Nanobody design against a Mucilaginibacter carboxylesterase

A valine flanked by glutamates marks this site on the pimeloyl-ACP methyl ester carboxylesterase of Mucilaginibacter, forming a small hydrophobic spot on an acidic helix. All structures and binding effects described here come from computation, and none is an experimental measurement.

Target sequence: MDFVLKEEHGFSYIDEGEGEVLLLLHGLMGALSNWEDVVDRFKTNYRVIIPMLPIYDMPLLTTGVRSLSKFVHKFIKFKQLSNITVLGNSLGGHVALVYVLAHPENIKAMVLTGSSGLYENAFGGSFPRRESIDFVREKVQYTFYDPAIATDEMVNDIHKLINDRHSVLRLLAMAKSAIRHNMKKDLHKMNLPVCLIWGKDDKITPPEVAVEFSEELPNAELHWIDKCGHAPMMERPVEFNELLSVFLDKIKA

Starting nanobody: QWQLVESGGGLVQAGGSLRLSCTASGFEFKIHIMGWYRQTAGNEREWVAFIGRKKKPHYADSVKGRFTISRDNAKNTVYLQMNSLKPEDTAVYYCAAFVRERRDDYAYLDTYWGQGTPVTVSS

Predicted complex (target, then binder):
């Protein structure tokens, strides 16, 4: 990863380029590098910012989607960000939804890709054979259409994460929080422009979830990517970035 | 109790057309997302088309431009018009309704299936 990781006031983040702010939120078991192709493509015309979400660093009893949204608010205030287009993948999309509901004045537009907040299968709800690297590999491969995206490094990193007692307890608590914090009744209140970019082969938040988001959000457009799973910005970066570019051009003031 | 009944399947020559129907009973049809799936021997069911409450259709790439999903909320019926059929479209076609339920502390998206209607496209 060619980007400078900044650390200050308890925040770890990437902040690249200048212009209107694109705020990128990673998912459960995600990393800042999940967005590297988006940063590369858009840093020339936008200020692209990725905070590290403290999923595994919060007290167990307060680990949840609402706490992450509050963290994002503190980060936005710390960096004095305004006129933000927020992009969220999976849990990051859920955090974006909760944030927009609480602070609609701070967010210009929202991009959701493979987002939590409605239905998701119980992918992060249990790890019965977590000690087995083969089990972890299969679970990671399940999130992608092309299993080759699940590199040995990614599999090993996730294996280490779920076999650390402190981390796995917070991972499970966060996954449970995401499922319990259903946003269906709140989506109609979100009048901002929303771009939904979804993989046709998403097994975690299946295609019908994208349709539900599109039906409930007042000002949403839905785009599909073929042969693509739960993380389109990683698996089909060219297609994802083209769809994103068109949307960003459309919402220019 | 929920029931989904498919009809309209059969044997057709390549290039032909079929119209599948699925009539729903036992629930409030108009508020649910409806879909068509298909399954070939030895494979998982794959989605073909979805239609939401606002009647906006969505298609798998393999059928886009050839198949049309529609719904008639007064008749509690969802349709799949299949044109320019190919031998590769041979499958058992299933109607699906997607119903959100909460059990305990969890939200579930339950899928209700019809019994399926076989479609065979001969060359």
């Amino acid at each position: 990863m060619d980007f400078v990781l900044k650390e200050e006031h308890g925040f770890s983040y990437i902040d690249e380029g200048e212009g209107e702010v694109l705020l990128l939120l990673h998912g459960l078991m995600g990393a800042l590098s999940n967005w590297e192709d988006v940063v590369d493509r858009f840093k020339t015309n936008y200020r692209v910012i990725i905070p590290m979400l403290p999923i595994y660093d919060m007290p167990l009893l307060t680990t949840g989607v609402r706490s992450l949204s509050k963290f994002v608010h503190k980060f936005i205030k710390f960096k004095q960000l305004s006129n933000i287009t927020v992009l969220g993948n999976s849990l990051g999309g859920h955090v974006a939804l909760v944030y927009v509901l609480a602070h609609p004045e701070n967010i210009k537009a929202m991009v959701l890709t493979g987002s939590s907040g409605l239905y998701e299968n119980a992918f992060g709800g249990s790890f019965p054979r977590r000690e087995s690297i083969d089990f972890v590999r299969e679970k990671v491969q399940y999130t992608f259409y092309d299993p080759a995206i699940a590199t040995d490094e990614m599999v090993n990193d996730i294996h280490k994460l779920i076999n650390d007692r402190h981390s796995v307890l917070r991972l499970l608590a966060m996954a449970k929080s995401a499922i319990r914090h259903n946003m269906k009744k709140d989506l109609h209140k979100m009048n901002l422009p929303v771009c939904l970019i979804w993989g046709k082969d998403d097994k975690i938040t299946p295609p019908e979830v994208a349709v539900e988001f599109s039906e409930e959000l007042p000002n949403a457009e839905l785009h599909w990517i073929d042969k693509c799973g739960h993380a389109p910005m990683m698996e089909r970066p060219v297609e994802f970035n083209e769809l994103l570019s068109v949307f960003l051009d459309k919402i220019k003031a | 109790q929920w029931q989904l009944v498919e009809s309209g399947g059969g044997l057709v020559q390549a290039g032909g057309s079929l119209r599948l129907s699925c009539t729903a009973s036992g629930f409030e049809f108009k508020i649910h997302i409806m879909g068509w799936y298909r399954q070939t021997a030895g494979n998982e069911r794959e989605w073909v088309a979805f239609i939401g409450r606002k009647k906006k259709p969505h298609y798998a790439d393999s059928v886009k431009g050839r198949f049309t999903i529609s719904r008639d909320n007064a008749k509690n019926t969802v349709y799949l018009q299949m044109n320019s059929l190919k031998p590769e479209d041979t499958a058992v076609y299933y109607c699906a309704a997607f119903v959100r339920e909460r059990r305990d502390d969890y939200a579930y998206l339950d899928t209700y299936w019809g019994q399926g209607t076989p479609v065979t496209v001969s060359s």

Numbering runs sequentially along each chain rather than by an antibody scheme. The valine, target V211, initially meets binder I33, F50 and H58, with target E208, E212, E215 and E216 on the same helix. The binder's framework lies against target K200 and P207, while CDR3 reaches target Y119, I179 and K184. Every edit is to the binder, and the starting design is the first running best.

Round 1. A107W, in CDR3, leaves the modelled interface about as good as before. The alanine only grazes target I179 and N182, and the much larger tryptophan likewise just brushes target Y119, E120 and I179. Binder K56 gains a hydrogen bond to target S214 and binder D105 a salt bridge to target R180, without clear benefit. The edit is not kept.

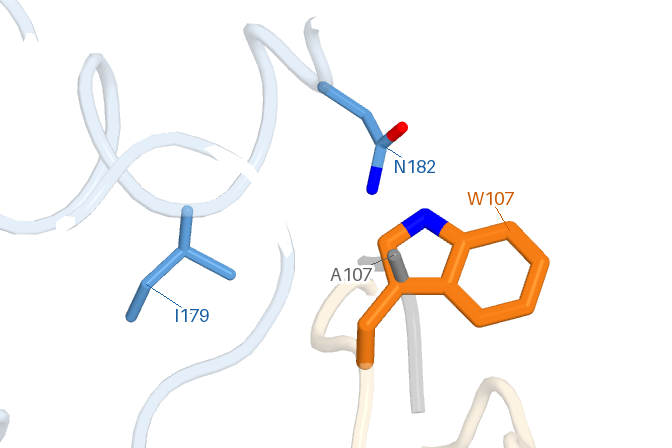
A107W near target I179 and N182, with the old side chain gray, the new one orange and target residues blue. Dashes in these pictures mark polar contacts in a single prediction; the text counts only contacts that most of the models share.

Round 2. F50Y/G52F, both in CDR2, is expected to hurt. F50 rests against target P207, E208 and V211, and G52 lightly touches V211 and E215. The edited binder cannot be placed reliably. An added hydroxyl and a new ring may crowd the helix, though their effects cannot be separated. Both are dropped.

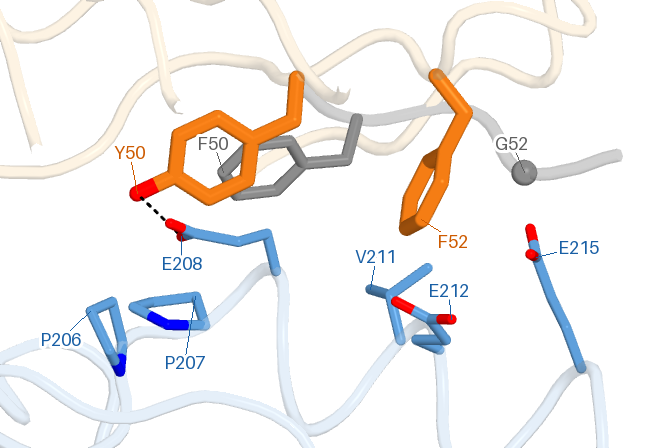
F50Y/G52F with target P206, P207, E208, V211, E212 and E215.

Round 3. With I33W/D105Q, the modelled interface deteriorates. I33, in CDR1, sits against target V211 and E212, whereas D105, in CDR3, hardly reaches target R180. No dependable pose emerges. Extra bulk at the more closely packed position is a plausible but unproven cause, and the running best stands.

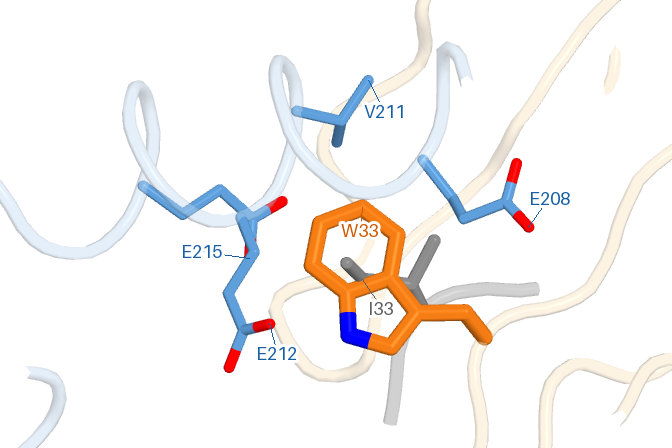
I33W with target E208, V211, E212 and E215.

Round 4. I33W/R100K is computed to be unfavorable and is discarded. R100, in CDR3, forms a salt bridge with target E212 and lies against the like-charged target K184. Lysine keeps the charge but has less reach and fewer ways to hydrogen bond. The new pose is uncertain, and although I33W is shared with round 3, neither round isolates it.

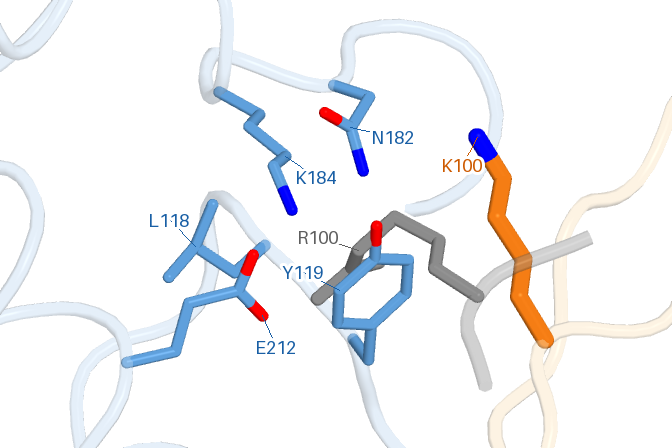
R100K with target L118, Y119, N182, K184 and E212.

Round 5. I33R alone is expected to hurt. A positive charge might seem suited to an acidic helix, but the isoleucine's packing on target V211 and E212 gives way to an unreliable pose. Together with the tryptophan results, this suggests that the position prefers a compact hydrophobic side chain. I33 stays.

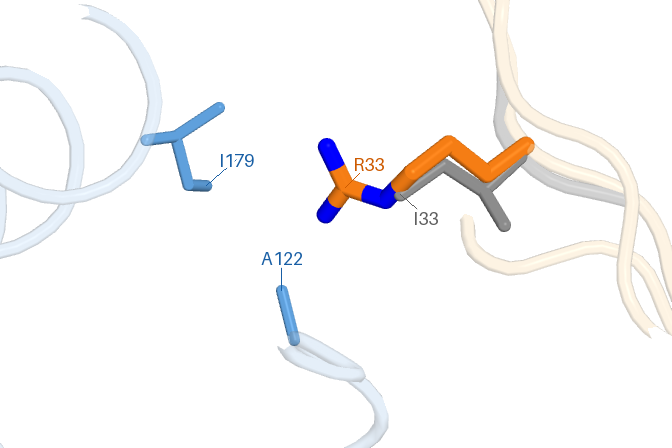
I33R, with the old binder overlaid on the new pose, near target A122 and I179.

Round 6. The modelled interface deteriorates under Y59H/F98R. Y59, in CDR2, skims target K200, and F98, in CDR3, leans on target E208. Arginine could in principle pair with that glutamate, but no trustworthy pose supports this. Losing the ring may be the cost, although Y59H could contribute. Neither is kept.

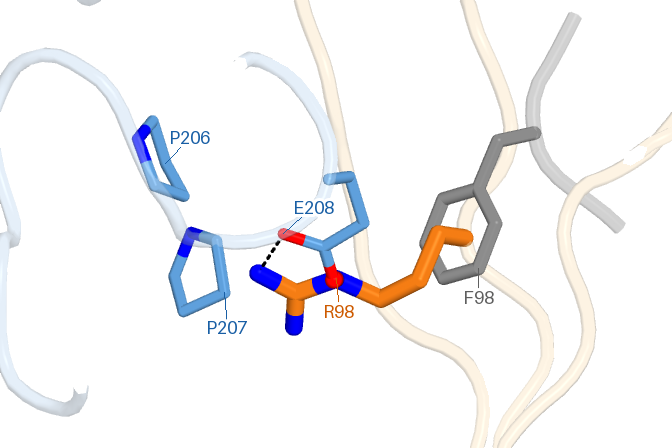
F98R with target P206, P207 and E208.

Round 7. H58I, in CDR2, is computed to be unfavorable. The histidine contacts target V211, and with isoleucine the binder's placement becomes uncertain. A branched, wholly nonpolar side chain may fit poorly here despite the neighboring valine. The starting design remains the running best.

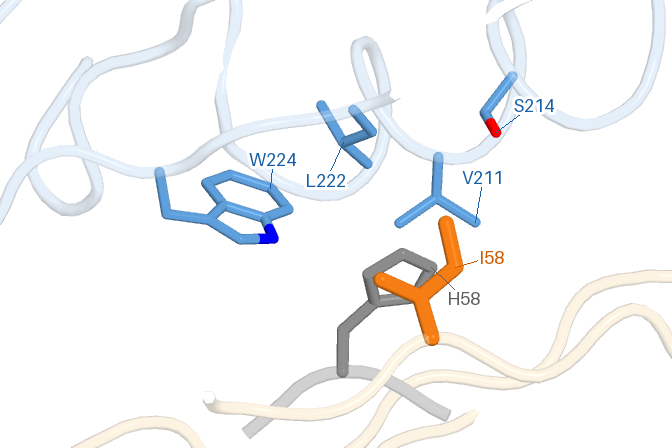
H58I with target V211, S214, L222 and W224.

Round 8. With R53Y/H58E, both in CDR2, the modelled interface improves greatly. R53 forms a salt bridge with target E216. Y53 instead hydrogen bonds to target K184, E212 and E216 and lies along E212, E215 and E216, keeping its backbone bond to E215. Position 58 leaves target V211 to pack against L222 and hydrogen bond to W224, whose ring NH suits a carboxylate. Binder K54 and K56 gain polar contacts, while K54 loses its bond to the backbone of target E215 and binder D61 loses its salt bridge to target K200. Both new residues combine packing with hydrogen bonding, so neither can take sole credit. The pair is carried forward.

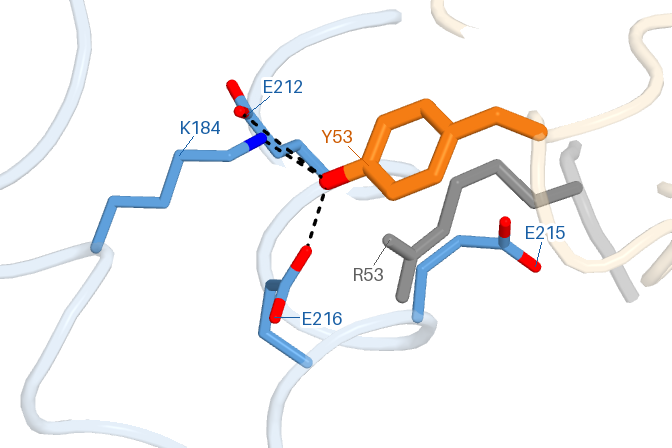
R53Y with target K184, E212, E215 and E216.

Round 9. F98Y is expected to hurt badly. Phenylalanine packs against target E208, and adding just a hydroxyl leaves no credible pose. There may be too little room for it, or burying it beside the glutamate may be costly. F98 is retained.

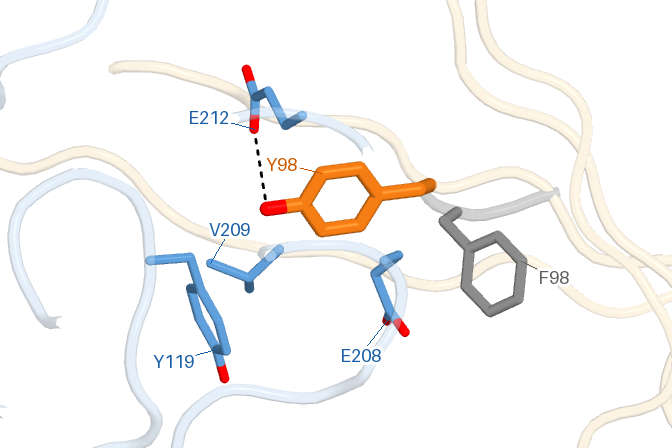
F98Y with target Y119, E208, V209 and E212.

Round 10. Y106G, in CDR3, is computed to be favorable. The tyrosine rests on target I179, whereas glycine scarcely reaches I179 and R180. In CDR2, binder K55 gains hydrogen bonds with target S214 and E215 as binder K56 loses its own, and Y53 loses its bond to target E212. These exchanges do not clearly explain the gain, though a more flexible CDR3 may let the binder settle better. Y106G joins the running best.

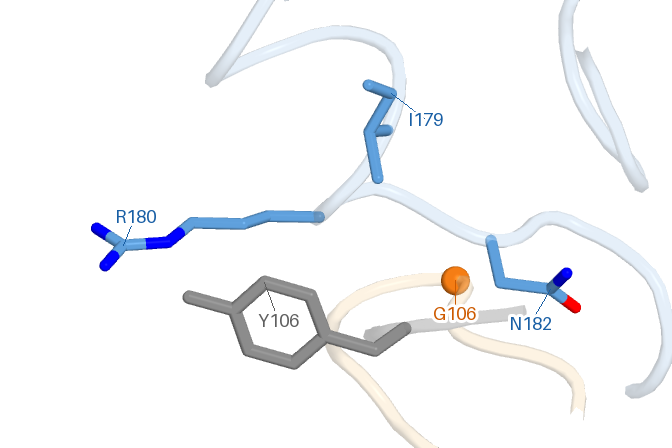
Y106G with target I179, R180 and N182.

Round 11. K55G/A107W is expected to help a great deal. K55, in CDR2, hydrogen bonds to the backbone of target S214 and L217 and contacts E215, while glycine merely brushes E215. A107 grazes target I179, but W107 packs against target N182. Binder K56 regains its bond to target S214, binder R100 gains bonds to target Y119 and N182, and binder Y108 comes off Y119. Since A107W was neutral in round 1, the gain may come from K55G or from tryptophan in its altered surroundings. Both edits are kept.

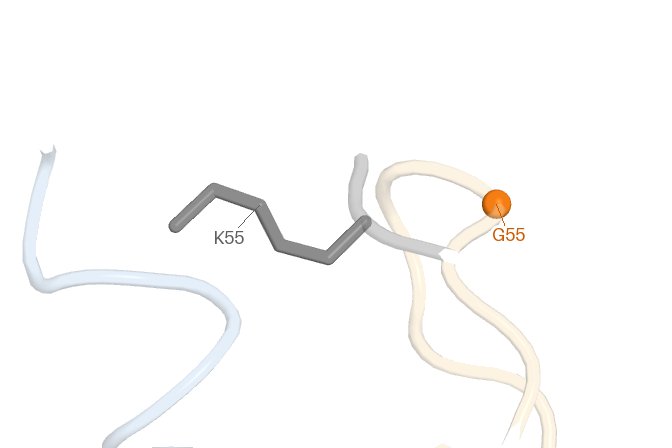
K55G, with the old binder overlaid on the new pose and no target residue near enough to draw.

Round 12. The modelled interface deteriorates sharply with F50L/Y53N. Leucine still meets target P207 and V211 but misses E208. Asparagine keeps only the backbone bond to target E215, giving up the tyrosine's packing and its bonds to target K184 and E216. Framework W47 also loses its bond to target K200 and its contact with P207. The smaller side chains probably cover the helix too thinly, and contacts gained nearby do not compensate. Both rings stay.

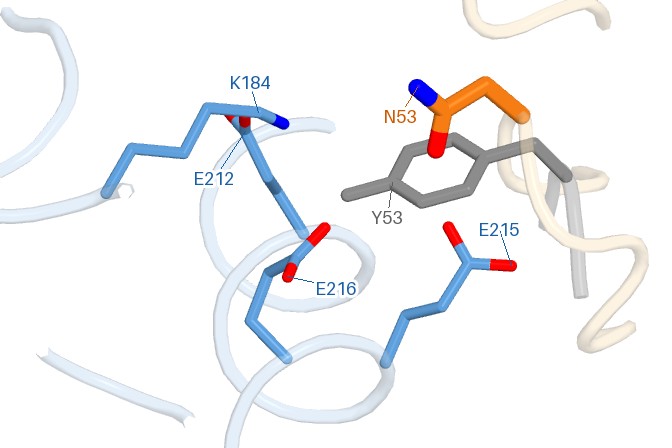
Y53N with target K184, E212, E215 and E216.

Round 13. R100S is computed to be unfavorable. Serine preserves the packing and hydrogen bond with target Y119 and removes a positive charge near target K184. However, it loses the bond to target N182 and the packing on K184, and binder Y53 loses its bond to K184. Arginine's reach appears to outweigh the repulsion, so R100 remains.

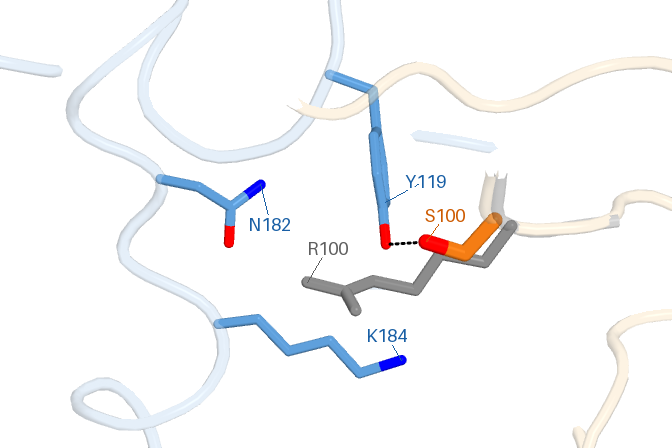
R100S with target Y119, N182 and K184.

Round 14. R100S/L109R is expected to hurt. L109, in CDR3, lies against target Y119 and E208. Arginine keeps the Y119 contact and forms salt bridges with target E208 and E212, but S100 has no stable contact and binder Y53 again loses its bond to target K184. The new charge pairs apparently cannot replace what R100 provides, and L109R is untested alone. The running best is unchanged.

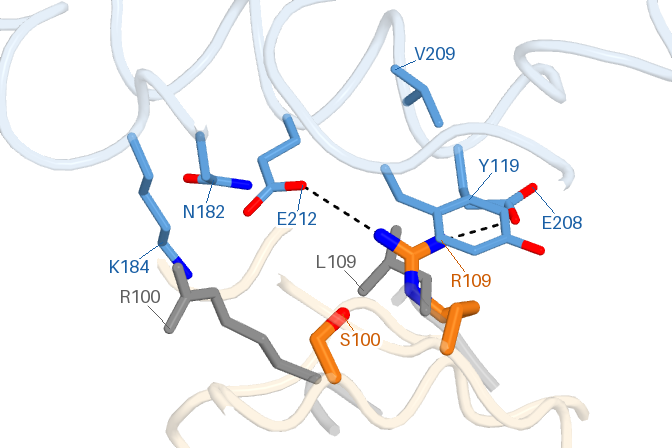
R100S/L109R with target Y119, N182, K184, E208, V209 and E212.

Round 15. G52Y/G55D, in CDR2, is computed to be strongly unfavorable. Both glycines lightly touch target E215, and G52 also borders V211. The variant has no reliable pose. A ring at 52 may crowd the helix, as suspected in round 2, and aspartate at 55 may repel E215. Neither edit is adopted.

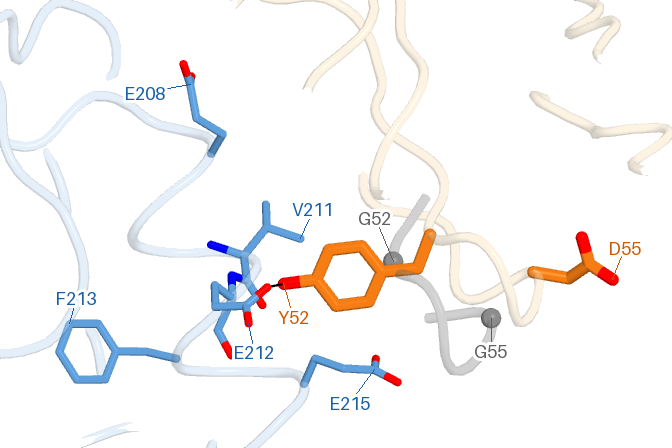
G52Y/G55D with target E208, V211, E212, F213 and E215.

The best design overall carries R53Y/K55G/H58E/Y106G/A107W. Its interface is modelled with confidence and is predicted to be far better than the starting one.

Final nanobody: QWQLVESGGGLVQAGGSLRLSCTASGFEFKIHIMGWYRQTAGNEREWVAFIGYKGKPEYADSVKGRFTISRDNAKNTVYLQMNSLKPEDTAVYYCAAFVRERRDDGWYLDTYWGQGTPVTVSS

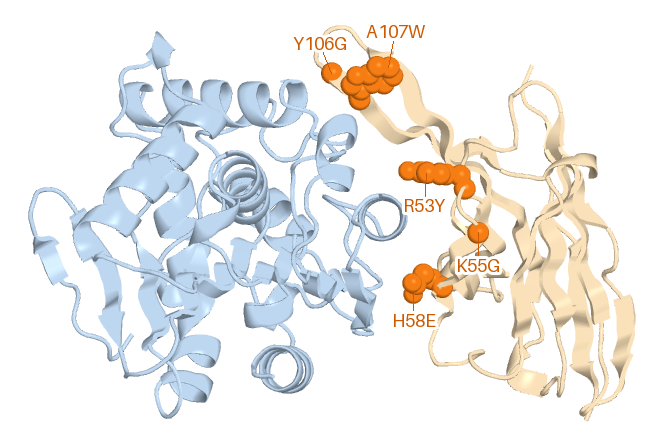
The final complex, with the target pale blue, the binder pale orange and side chains that differ from the start as orange spheres.

For this target, the predictions favor nonpolar cover over the stretch from target P207 to E212: a compact isoleucine at binder position 33, phenylalanines at 50 and 98, and support from W47 and L109. Around that core, they favor side chains that both pack and hydrogen bond. Binder Y53 spans target K184 and the acidic helix, E58 meets target L222 and W224, and the long R100 reaches target Y119 and N182. Binder K54 and K56 add bonds to target E215, and K56 also to S214. Glycine is favored at 106, as is the combination of G55 and W107.

The predictions argue against long or bulky residues at 33, rings at 52, tyrosine at 98, isoleucine at 58, serine at 100, and shrinking 50 and 53 together. Although the helix is acidic, no variant that introduces an arginine is predicted to bind better, which suggests that fit and well-placed hydrogen bonds matter more here than added positive charge.